Changes to a nanobody against a phage tail assembly protein

The target is a phage tail assembly protein from Streptosporangiaceae.

Target sequence: MAKIHIGDDSVEFDLNHLPLHEGIALQKATGWRIKQLVEALQDGDMLAIAGLAWLALKRMGKDVTFADIESGVYPIDLASISVDVEEEPDPSLNGEAKTSPANA

Starting nanobody sequence: QVKLEESGGGLVQAGGSLRLSCAASGSFFLFFSMGWFRQAPGKEREFVADIRWNNGKTYYADSVKGRFTIYRDNYKNTVYLQMNSLKPEDTAVYYCNARNLLIRQDYWGQGTQVTVSS

The predicted pose of the binder on its target:
Amino acid sequence: MAKIHIGDDSVEFDLNHLPLHEGIALQKATGWRIKQLVEALQDGDMLAIAGLAWLALKRMGKDVTFADIESGVYPIDLASISVDVEEEPDPSLNGEAKTSPANA
Amino acid sequence: QVKLEESGGGLVQAGGSLRLSCAASGSFFLFFSMGWFRQAPGKEREFVADIRWNNGKTYYADSVKGRFTIYRDNYKNTVYLQMNSLKPEDTAVYYCNARNLLIRQDYWGQGTQVTVSS
Repeated sequence: MAKIHIGDDSVEFDLNHLPLHEGIALQKATGWRIKQLVEALQDGDMLAIAGLAWLALKRMGKDVTFADIESGVYPIDLASISVDVEEEPDPSLNGEAKTSPANA
Repeated sequence: QVKLEESGGGLVQAGGSLRLSCAASGSFFLFFSMGWFRQAPGKEREFVADIRWNNGKTYYADSVKGRFTIYRDNYKNTVYLQMNSLKPEDTAVYYCNARNLLIRQDYWGQGTQVTVSS
């Protein structure tokens, strides 16, 4: 399970288990279909990144529209967005983690 | 396609230093971690160090903490591992790893040999 941070706030986020209403909202806001979103993020598409941040902010309970992010009325520093995983780095090709460090 | 190219391995005397480099291409790496794992003969691959690309936060295995430093080049998609105070037990093939944290997908380099002689 990934955790998305925007500044000091964070929320769990899983693109593989996105609720339908969030998928619809994202598609309407950005034009990206969900299966294309991962590719757009890997390509550095700023609307895809803004969509991800927007859904995270909505899950955090912020009253922010996608237009607020696009216009800069709600400013987001790209450097303030980060992702953590709860899983520790896996040192094994077969997924065994017998020597993984405790920190992540 | 994500591509990783390691360099900087070699033979060094115990107590010496080496710097490994890993140049990455083929993606936007903002949501990636990048780092190093190592595998000695007959042992499982183990974590060494990584760095979160977006904020520079670093993580180290206890066995290398204080001796190894991971860092990135702000102008390149390149991560470095400065290895100081090397010991024979640091001998291993060192693999660059890039991990897309959003989808939990790993990419691996071909590995570079580090040999520390007494």

Every structure and every outcome below was computed, and no binding was measured. Residues are numbered sequentially along each chain, not by an antibody scheme.

1. The first change was Arg99→Glu, in CDR3 of the binder. In the starting design, Arg99 made only marginal contact with the target's Glu88 and Pro89. Predicted binding was essentially unchanged, so the start remained the running best. In the shifted pose, Glu99 formed a salt bridge with the target's Lys98. The reversed charge found a partner, but this apparently added little overall.

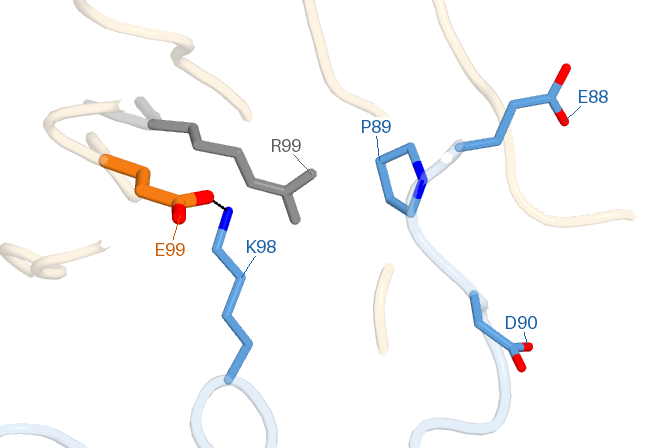
Close-up of Arg99→Glu, with the old side chain gray, the new one orange, and the target's Glu88, Pro89, Asp90 and Lys98 blue. Here and below, any dashes link polar atoms that lie close in one sampled model; a bond that most other predictions lack is treated as absent in the text.

2. Ser27→Ile was made in CDR1. The side chain of Ser27 hydrogen-bonded to the backbone of the target's Gln42. Predicted binding was improved, and Ile27 was carried forward. The new side chain itself only grazed Gln42. The pose shifted, however, and neighboring binder residues gained contacts: Leu30 with the target's Ile81, Phe31 with Leu41, and Phe32 with Gln42. The benefit may therefore have come through these neighbors rather than from Ile27 directly.

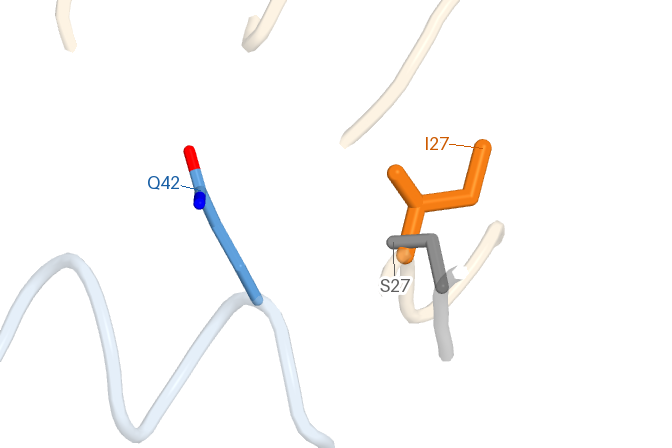
Close-up of Ser27→Ile beside the target's Gln42.

3. Lys57→Leu changed a CDR2 residue that had no steady contact with the target. The variant was computed to rank level with the running best, which was kept. Leu57 made no steady contact either. The pose moved, and the binder's Arg52 lost a hydrogen bond to the backbone of the target's Val85. With position 57 off the interface before and after, a small effect is unsurprising.

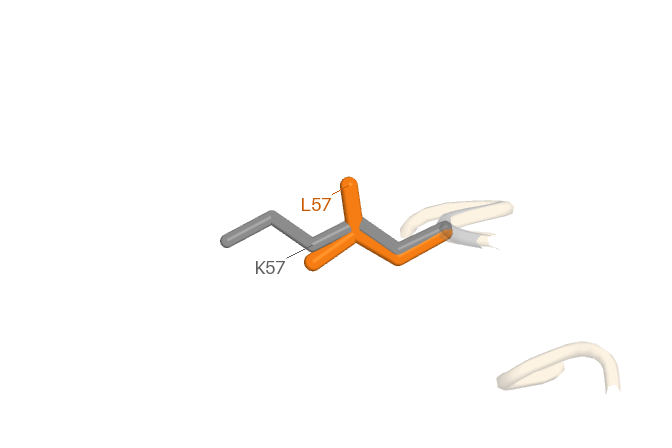
Close-up of Lys57→Leu, with the old binder laid onto the new pose and no target residue close enough to be drawn.

4. The next change, Leu30→Asn, was in CDR1, where Leu30 lay against the target's Ile81 and Ser82. The variant had higher predicted affinity and became the new running best. Asn30 kept its contact with Ser82, and its side chain hydrogen-bonded to the backbone of Ile81, while backbone paired with backbone at Val83. A likely reason is that a polar side chain can satisfy exposed backbone groups here, which leucine cannot.

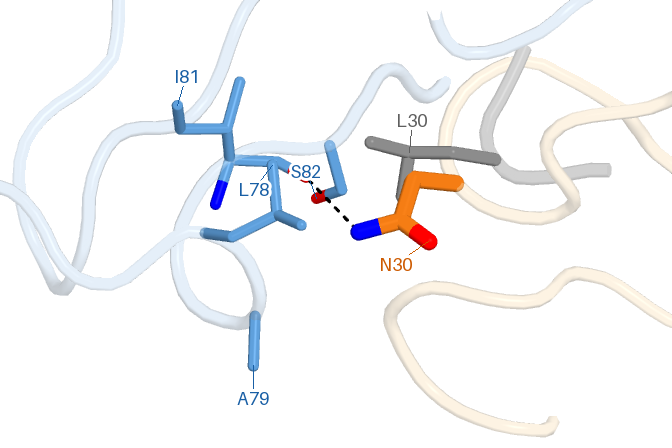
Close-up of Leu30→Asn with the target's Leu78, Ala79, Ile81 and Ser82.

5. Tyr59→Trp exchanged one aromatic residue for a larger one in CDR2. Tyr59 rested on the target's Glu88 and Pro89. Computed binding neither rose nor fell appreciably, and Tyr59 was retained. Trp59 touched the same two residues, which fits the flat result: the aromatic contact was already in place, and the larger ring found nothing new.

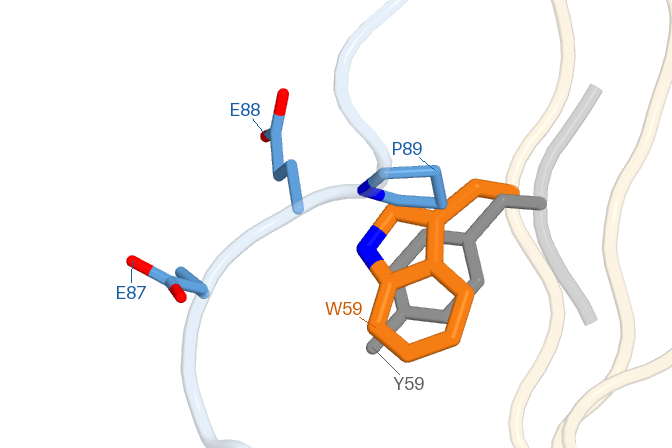
Close-up of Tyr59→Trp with the target's Glu87, Glu88 and Pro89.

6. Phe28→Tyr added a hydroxyl group in CDR1. Phe28 sat against the target's Gly44, Ile49 and Leu78, and its backbone hydrogen-bonded to that of Gln42. Predicted binding was reduced, and the change was dropped. Tyr28 kept all of these contacts and even gained a side-chain hydrogen bond to the backbone of Leu78. The contacts at this position therefore do not explain the loss; a cost for placing a polar group near Ile49 and Leu78 is one possibility.

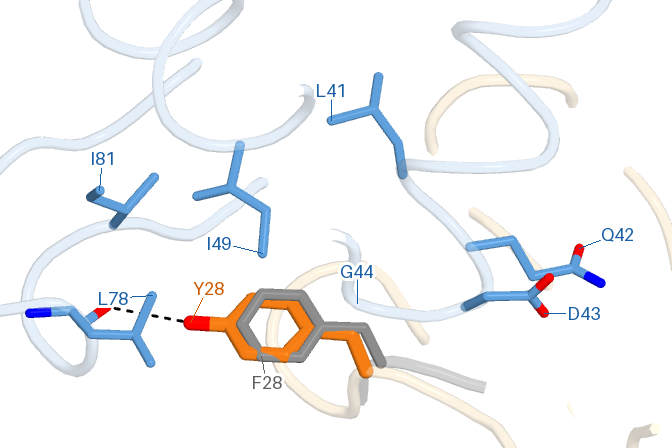
Close-up of Phe28→Tyr with the target's Leu41, Gln42, Asp43, Gly44, Ile49, Leu78 and Ile81.

7. Asn30→Gly returned to the CDR1 position changed in trial 4 and removed its side chain. Asn30 had been bonded to the backbone of the target's Ile81, in contact with Ser82, and paired through its own backbone with Val83. The glycine variant ranked lower in the predictions, so Asn30 stayed. Only the backbone pairing with Val83 survived, and Phe28 also lost its backbone bond to Gln42. The loss of the amide side chain probably accounts for part of the decline.

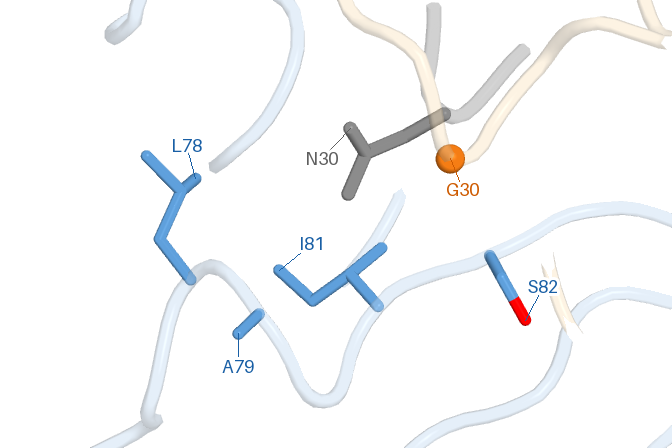
Close-up of Asn30→Gly with the target's Leu78, Ala79, Ile81 and Ser82.

8. Two changes were made together: Arg52→Gly in CDR2 and Tyr107→Phe in CDR3. Arg52 formed a salt bridge with the target's Asp84 and hydrogen-bonded to the backbone of Val85 and Glu87. Tyr107 hydrogen-bonded to Gln42 and lay against Gln42 and Lys98. The pair was computed to be unfavorable, and neither change was kept. Gly52 had no steady contact, while Phe107 touched only Gln42. Losing the charge pairing with Asp84 is a plausible cause, but the trial cannot divide the effect between the two positions.

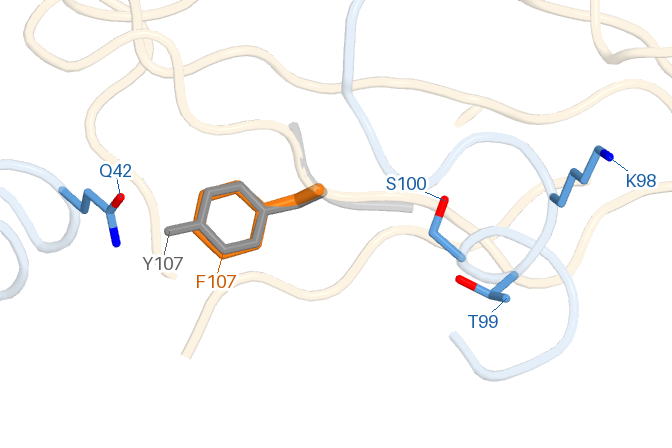
Close-up of Tyr107→Phe with the target's Gln42, Lys98, Thr99 and Ser100.

9. Phe31→Met tested a CDR1 residue in a largely nonpolar patch, where Phe31 touched the target's Leu41, Ile49, Leu52, Ile81, Ser82 and Val83. Predicted affinity was about the same, and Phe31 remained in the running best. Met31 kept only the contact with Val83 as the pose shifted. Asn30 and Asn54 of the binder gained hydrogen bonds to the target, which may have offset the lost packing.

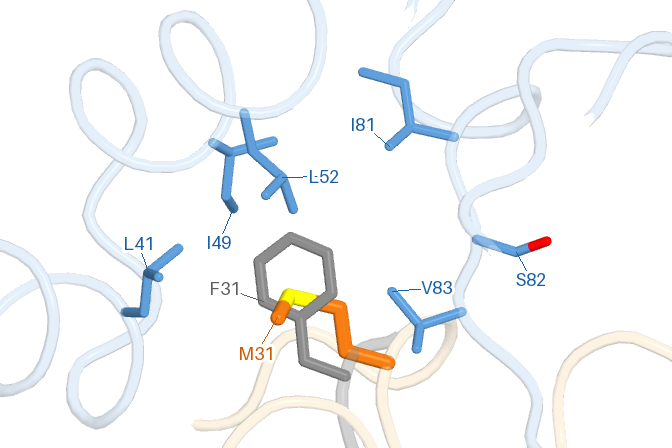
Close-up of Phe31→Met with the target's Leu41, Ile49, Leu52, Ile81, Ser82 and Val83.

10. Phe31→Glu placed a negative charge at the same CDR1 position, in the patch lined by Leu41, Ile49, Leu52, Ile81, Ser82 and Val83 of the target. Computed binding went down sharply, and the change was rejected. The modelling did not settle on a reliable arrangement of the two proteins, so no new contacts can be described. A charged group is poorly suited to such nonpolar surroundings, which is the likely reason.

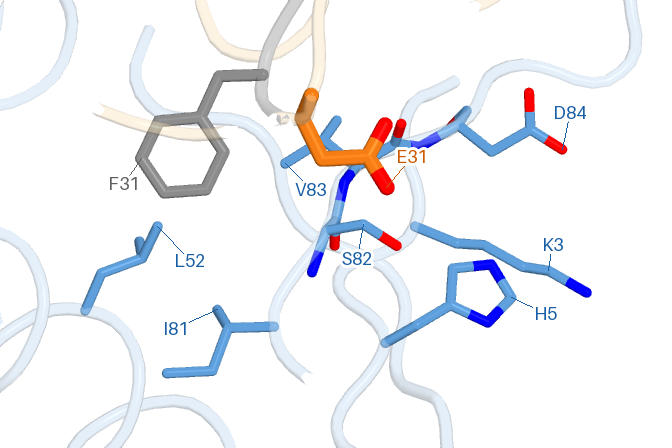
Close-up of Phe31→Glu, laid onto the earlier design's pose, with the target's Lys3, His5, Leu52, Ile81, Ser82, Val83 and Asp84.

11. Phe32→Leu replaced the neighboring CDR1 aromatic, which lay against the target's Gln42. This variant ranked lower by prediction, and Phe32 was kept. Leu32 had no steady contact with the target. Two CDR3 residues also let go of Gln42: Asn100 lost its hydrogen bond and Tyr107 its packing. The smaller, nonaromatic side chain seems unable to hold this contact.

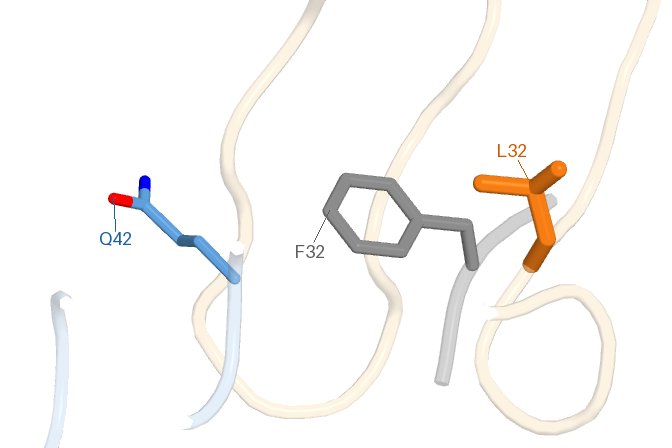
Close-up of Phe32→Leu beside the target's Gln42.

12. Gly26→His gave a side chain to a CDR1 position that had only brushed the target's Gln42 and Asp43. The change was computed to be favorable, and His26 joined the running best. The new side chain hydrogen-bonded to Asp43 and packed against it. Histidine can pair with an acidic residue in a way glycine cannot, which probably explains the gain.

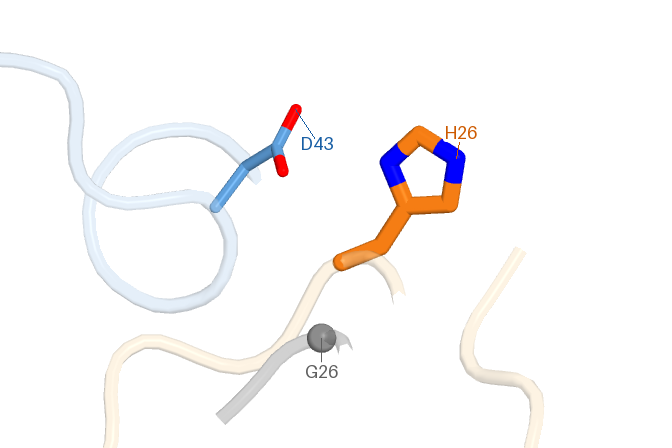
Close-up of Gly26→His beside the target's Asp43.

13. Asn30→Ile put a branched nonpolar side chain at CDR1 position 30. By now Asn30 hydrogen-bonded to the backbone of both Leu78 and Ile81 of the target, touched Ser82, and paired backbone to backbone with Val83. Predicted binding was greatly reduced, and Asn30 was retained. Ile30 touched only Ile81, and every hydrogen bond at the position was gone. The pose shifted, and His26 no longer packed on Asp43. Isoleucine's inability to bond with the exposed backbone is a probable cause.

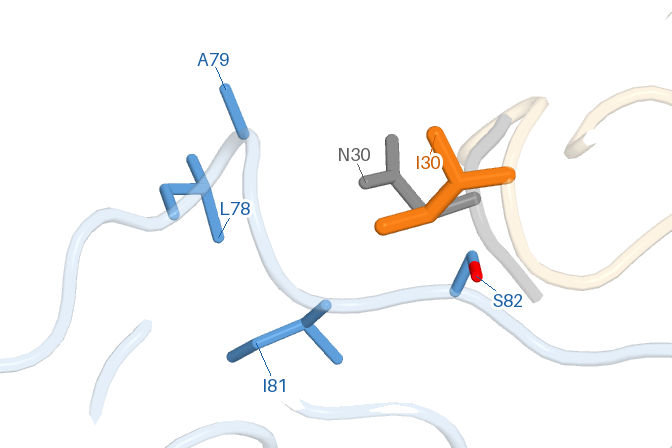
Close-up of Asn30→Ile with the target's Leu78, Ala79, Ile81 and Ser82.

14. Trp53→Tyr in CDR2 and Ile103→Asn in CDR3 were introduced together. Trp53 hydrogen-bonded to the backbone of the target's Ala79 and packed on Ala79 and Ser82. Ile103 touched Val38, and its backbone hydrogen-bonded to Asn16. The double variant ranked higher in the predictions, and both changes were carried forward. Tyr53 kept the bond to Ala79 and the contact with Ser82; Asn103 still touched Val38 but lost the bond to Asn16. The pose shifted, bringing the binder's Asn54 against Asp84 and Trp108 against Pro101. The contacts do not show which change was responsible.

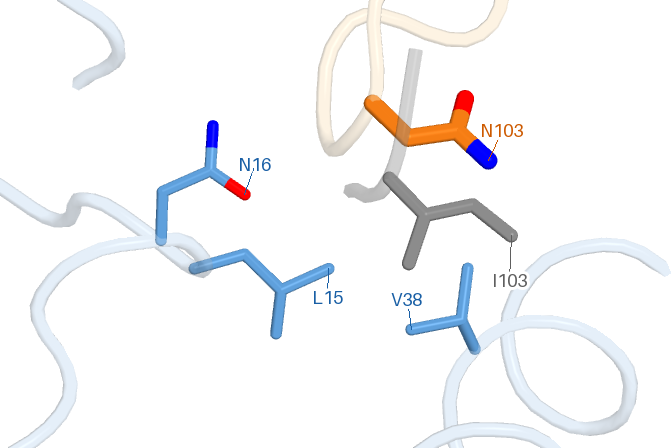
Close-up of Ile103→Asn with the target's Leu15, Asn16 and Val38.

15. Asn54→Gln lengthened a CDR2 side chain that hydrogen-bonded to the target's His5 and packed on His5 and Asp84. Predicted binding was unchanged in any meaningful sense, and Asn54 stayed. Gln54 kept both packing contacts but exchanged the bond to His5 for one to Ser82. Since both residues carry an amide, one hydrogen bond may simply have stood in for the other.

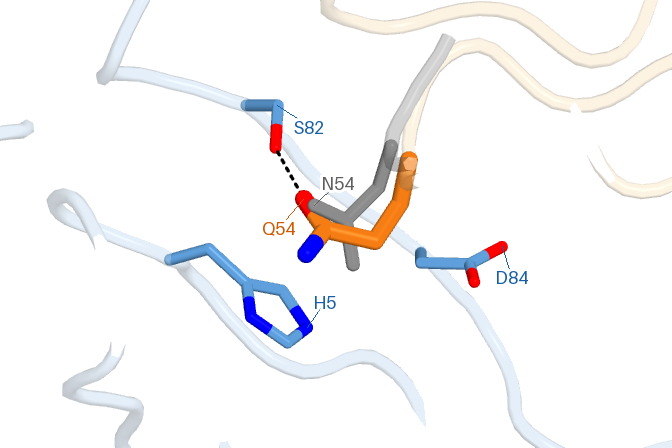
Close-up of Asn54→Gln with the target's His5, Ser82 and Asp84.

16. Tyr107→His altered a CDR3 residue that hydrogen-bonded to the target's Gln42 and packed against it. The variant ranked level with the running best, which was left as it was. His107 preserved the hydrogen bond but not the packing. Keeping a polar link to Gln42 may be enough at this position.

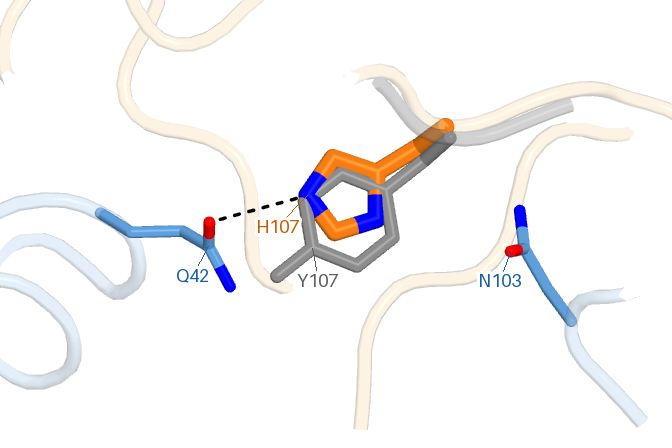
Close-up of Tyr107→His with the target's Gln42 and Asn103.

17. Asn30→Tyr tried a large aromatic at CDR1 position 30, replacing the same side-chain bonds to the backbone of Leu78 and Ile81, the contact with Ser82 and the backbone pairing with Val83. Predicted affinity was far lower, and the change was discarded. Tyr30 packed on Leu78 and Ile81 but formed none of those hydrogen bonds. His26 also lost its contacts with Asp43. The bulk of the ring probably displaced the arrangement that asparagine supports.

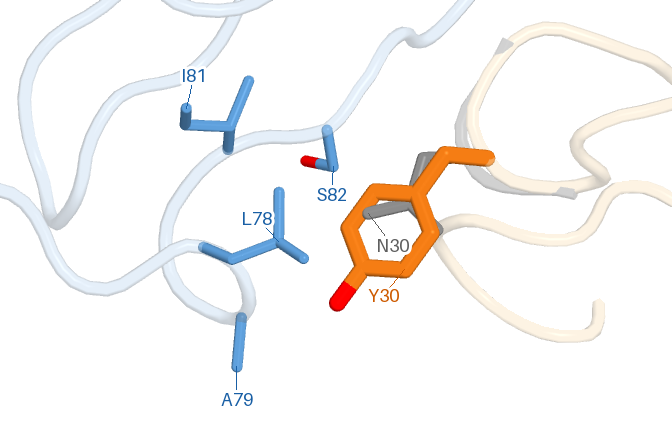
Close-up of Asn30→Tyr with the target's Leu78, Ala79, Ile81 and Ser82.

18. Phe32→Tyr added a hydroxyl group to the CDR1 ring that lay against the target's Gln42. It was computed to be strongly unfavorable, and Phe32 was kept. Tyr32 still packed on Gln42 and gained a hydrogen bond to it. Nothing in the modelled contacts explains so large a drop.

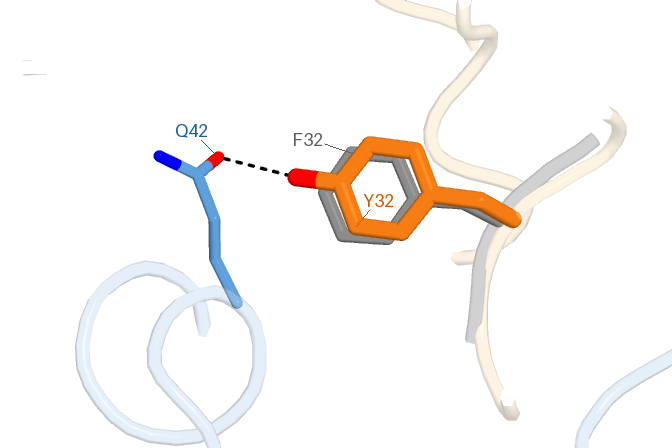
Close-up of Phe32→Tyr beside the target's Gln42.

19. Leu101→Val shortened a CDR3 side chain that packed on the target's Val83, Asp84 and Val85. Computed binding went down, and Leu101 was retained. Val101 still reached Val83 and Asp84 but not Val85. Elsewhere, Arg52 lost its salt bridge with Asp84, and Trp108 its contact with Pro101. The smaller side chain probably fills this site less well.

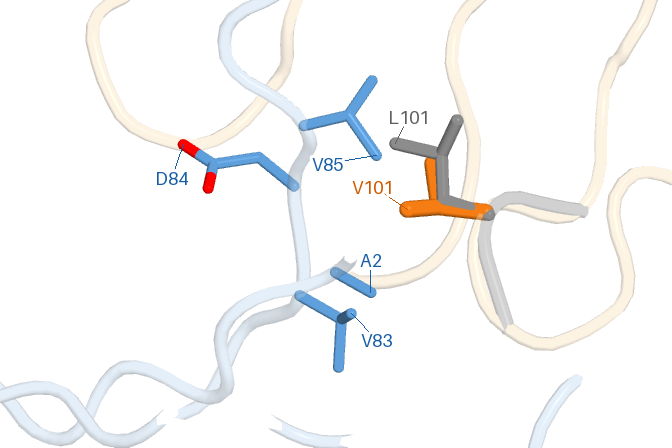
Close-up of Leu101→Val with the target's Ala2, Val83, Asp84 and Val85.

The best design overall was the one reached in trial 14, carrying Gly26→His, Ser27→Ile, Leu30→Asn, Trp53→Tyr and Ile103→Asn. It was predicted to bind far better than the start.

Final nanobody sequence: QVKLEESGGGLVQAGGSLRLSCAASHIFFNFFSMGWFRQAPGKEREFVADIRYNNGKTYYADSVKGRFTIYRDNYKNTVYLQMNSLKPEDTAVYYCNARNLLNRQDYWGQGTQVTVSS

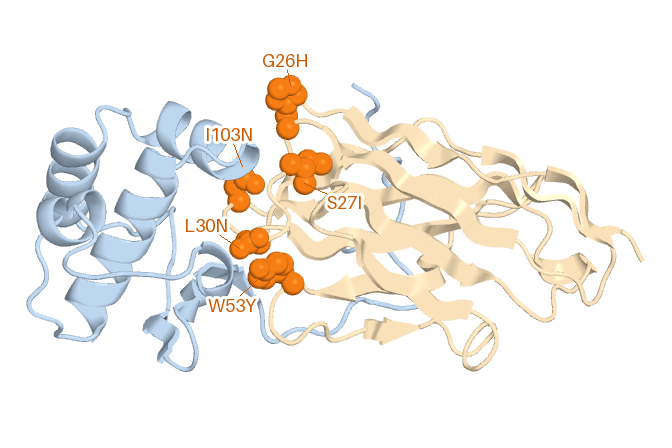
The whole final complex, with the target pale blue, the binder pale orange, and the side chains that differ from the start shown as orange spheres.

What this target wants from a binder, as far as the predictions go, is a CDR1 that combines nonpolar packing with well-placed polar groups. Position 30 gave the clearest signal: asparagine, bonded to the target's backbone near Leu78 and Ile81, was favored over leucine, glycine, isoleucine and tyrosine. Position 31 needs a nonpolar side chain for the patch around Leu52 and Val83; phenylalanine and methionine ranked alike, while glutamate should be avoided. Phenylalanine was preferred at positions 28 and 32, where an added hydroxyl was unfavorable even when it gained a hydrogen bond. Histidine at position 26 suits the acidic Asp43, and isoleucine was preferred to serine at 27, though its own contact was slight.

In CDR3, leucine at 101 was favored over the shorter valine beside Val83 and Val85. Position 107 tolerated tyrosine or histidine, both of which hydrogen-bond to Gln42. In CDR2, Arg52 pairs with Asp84 and is probably worth keeping, although its removal was tested only alongside Tyr107→Phe. Tyrosine at 53 and asparagine at 103 were favored as a pair, with their separate effects unknown. Positions 54, 57, 59 and 99 accepted the single changes tried with little predicted effect, so they offer room for variation rather than a clear route to improvement.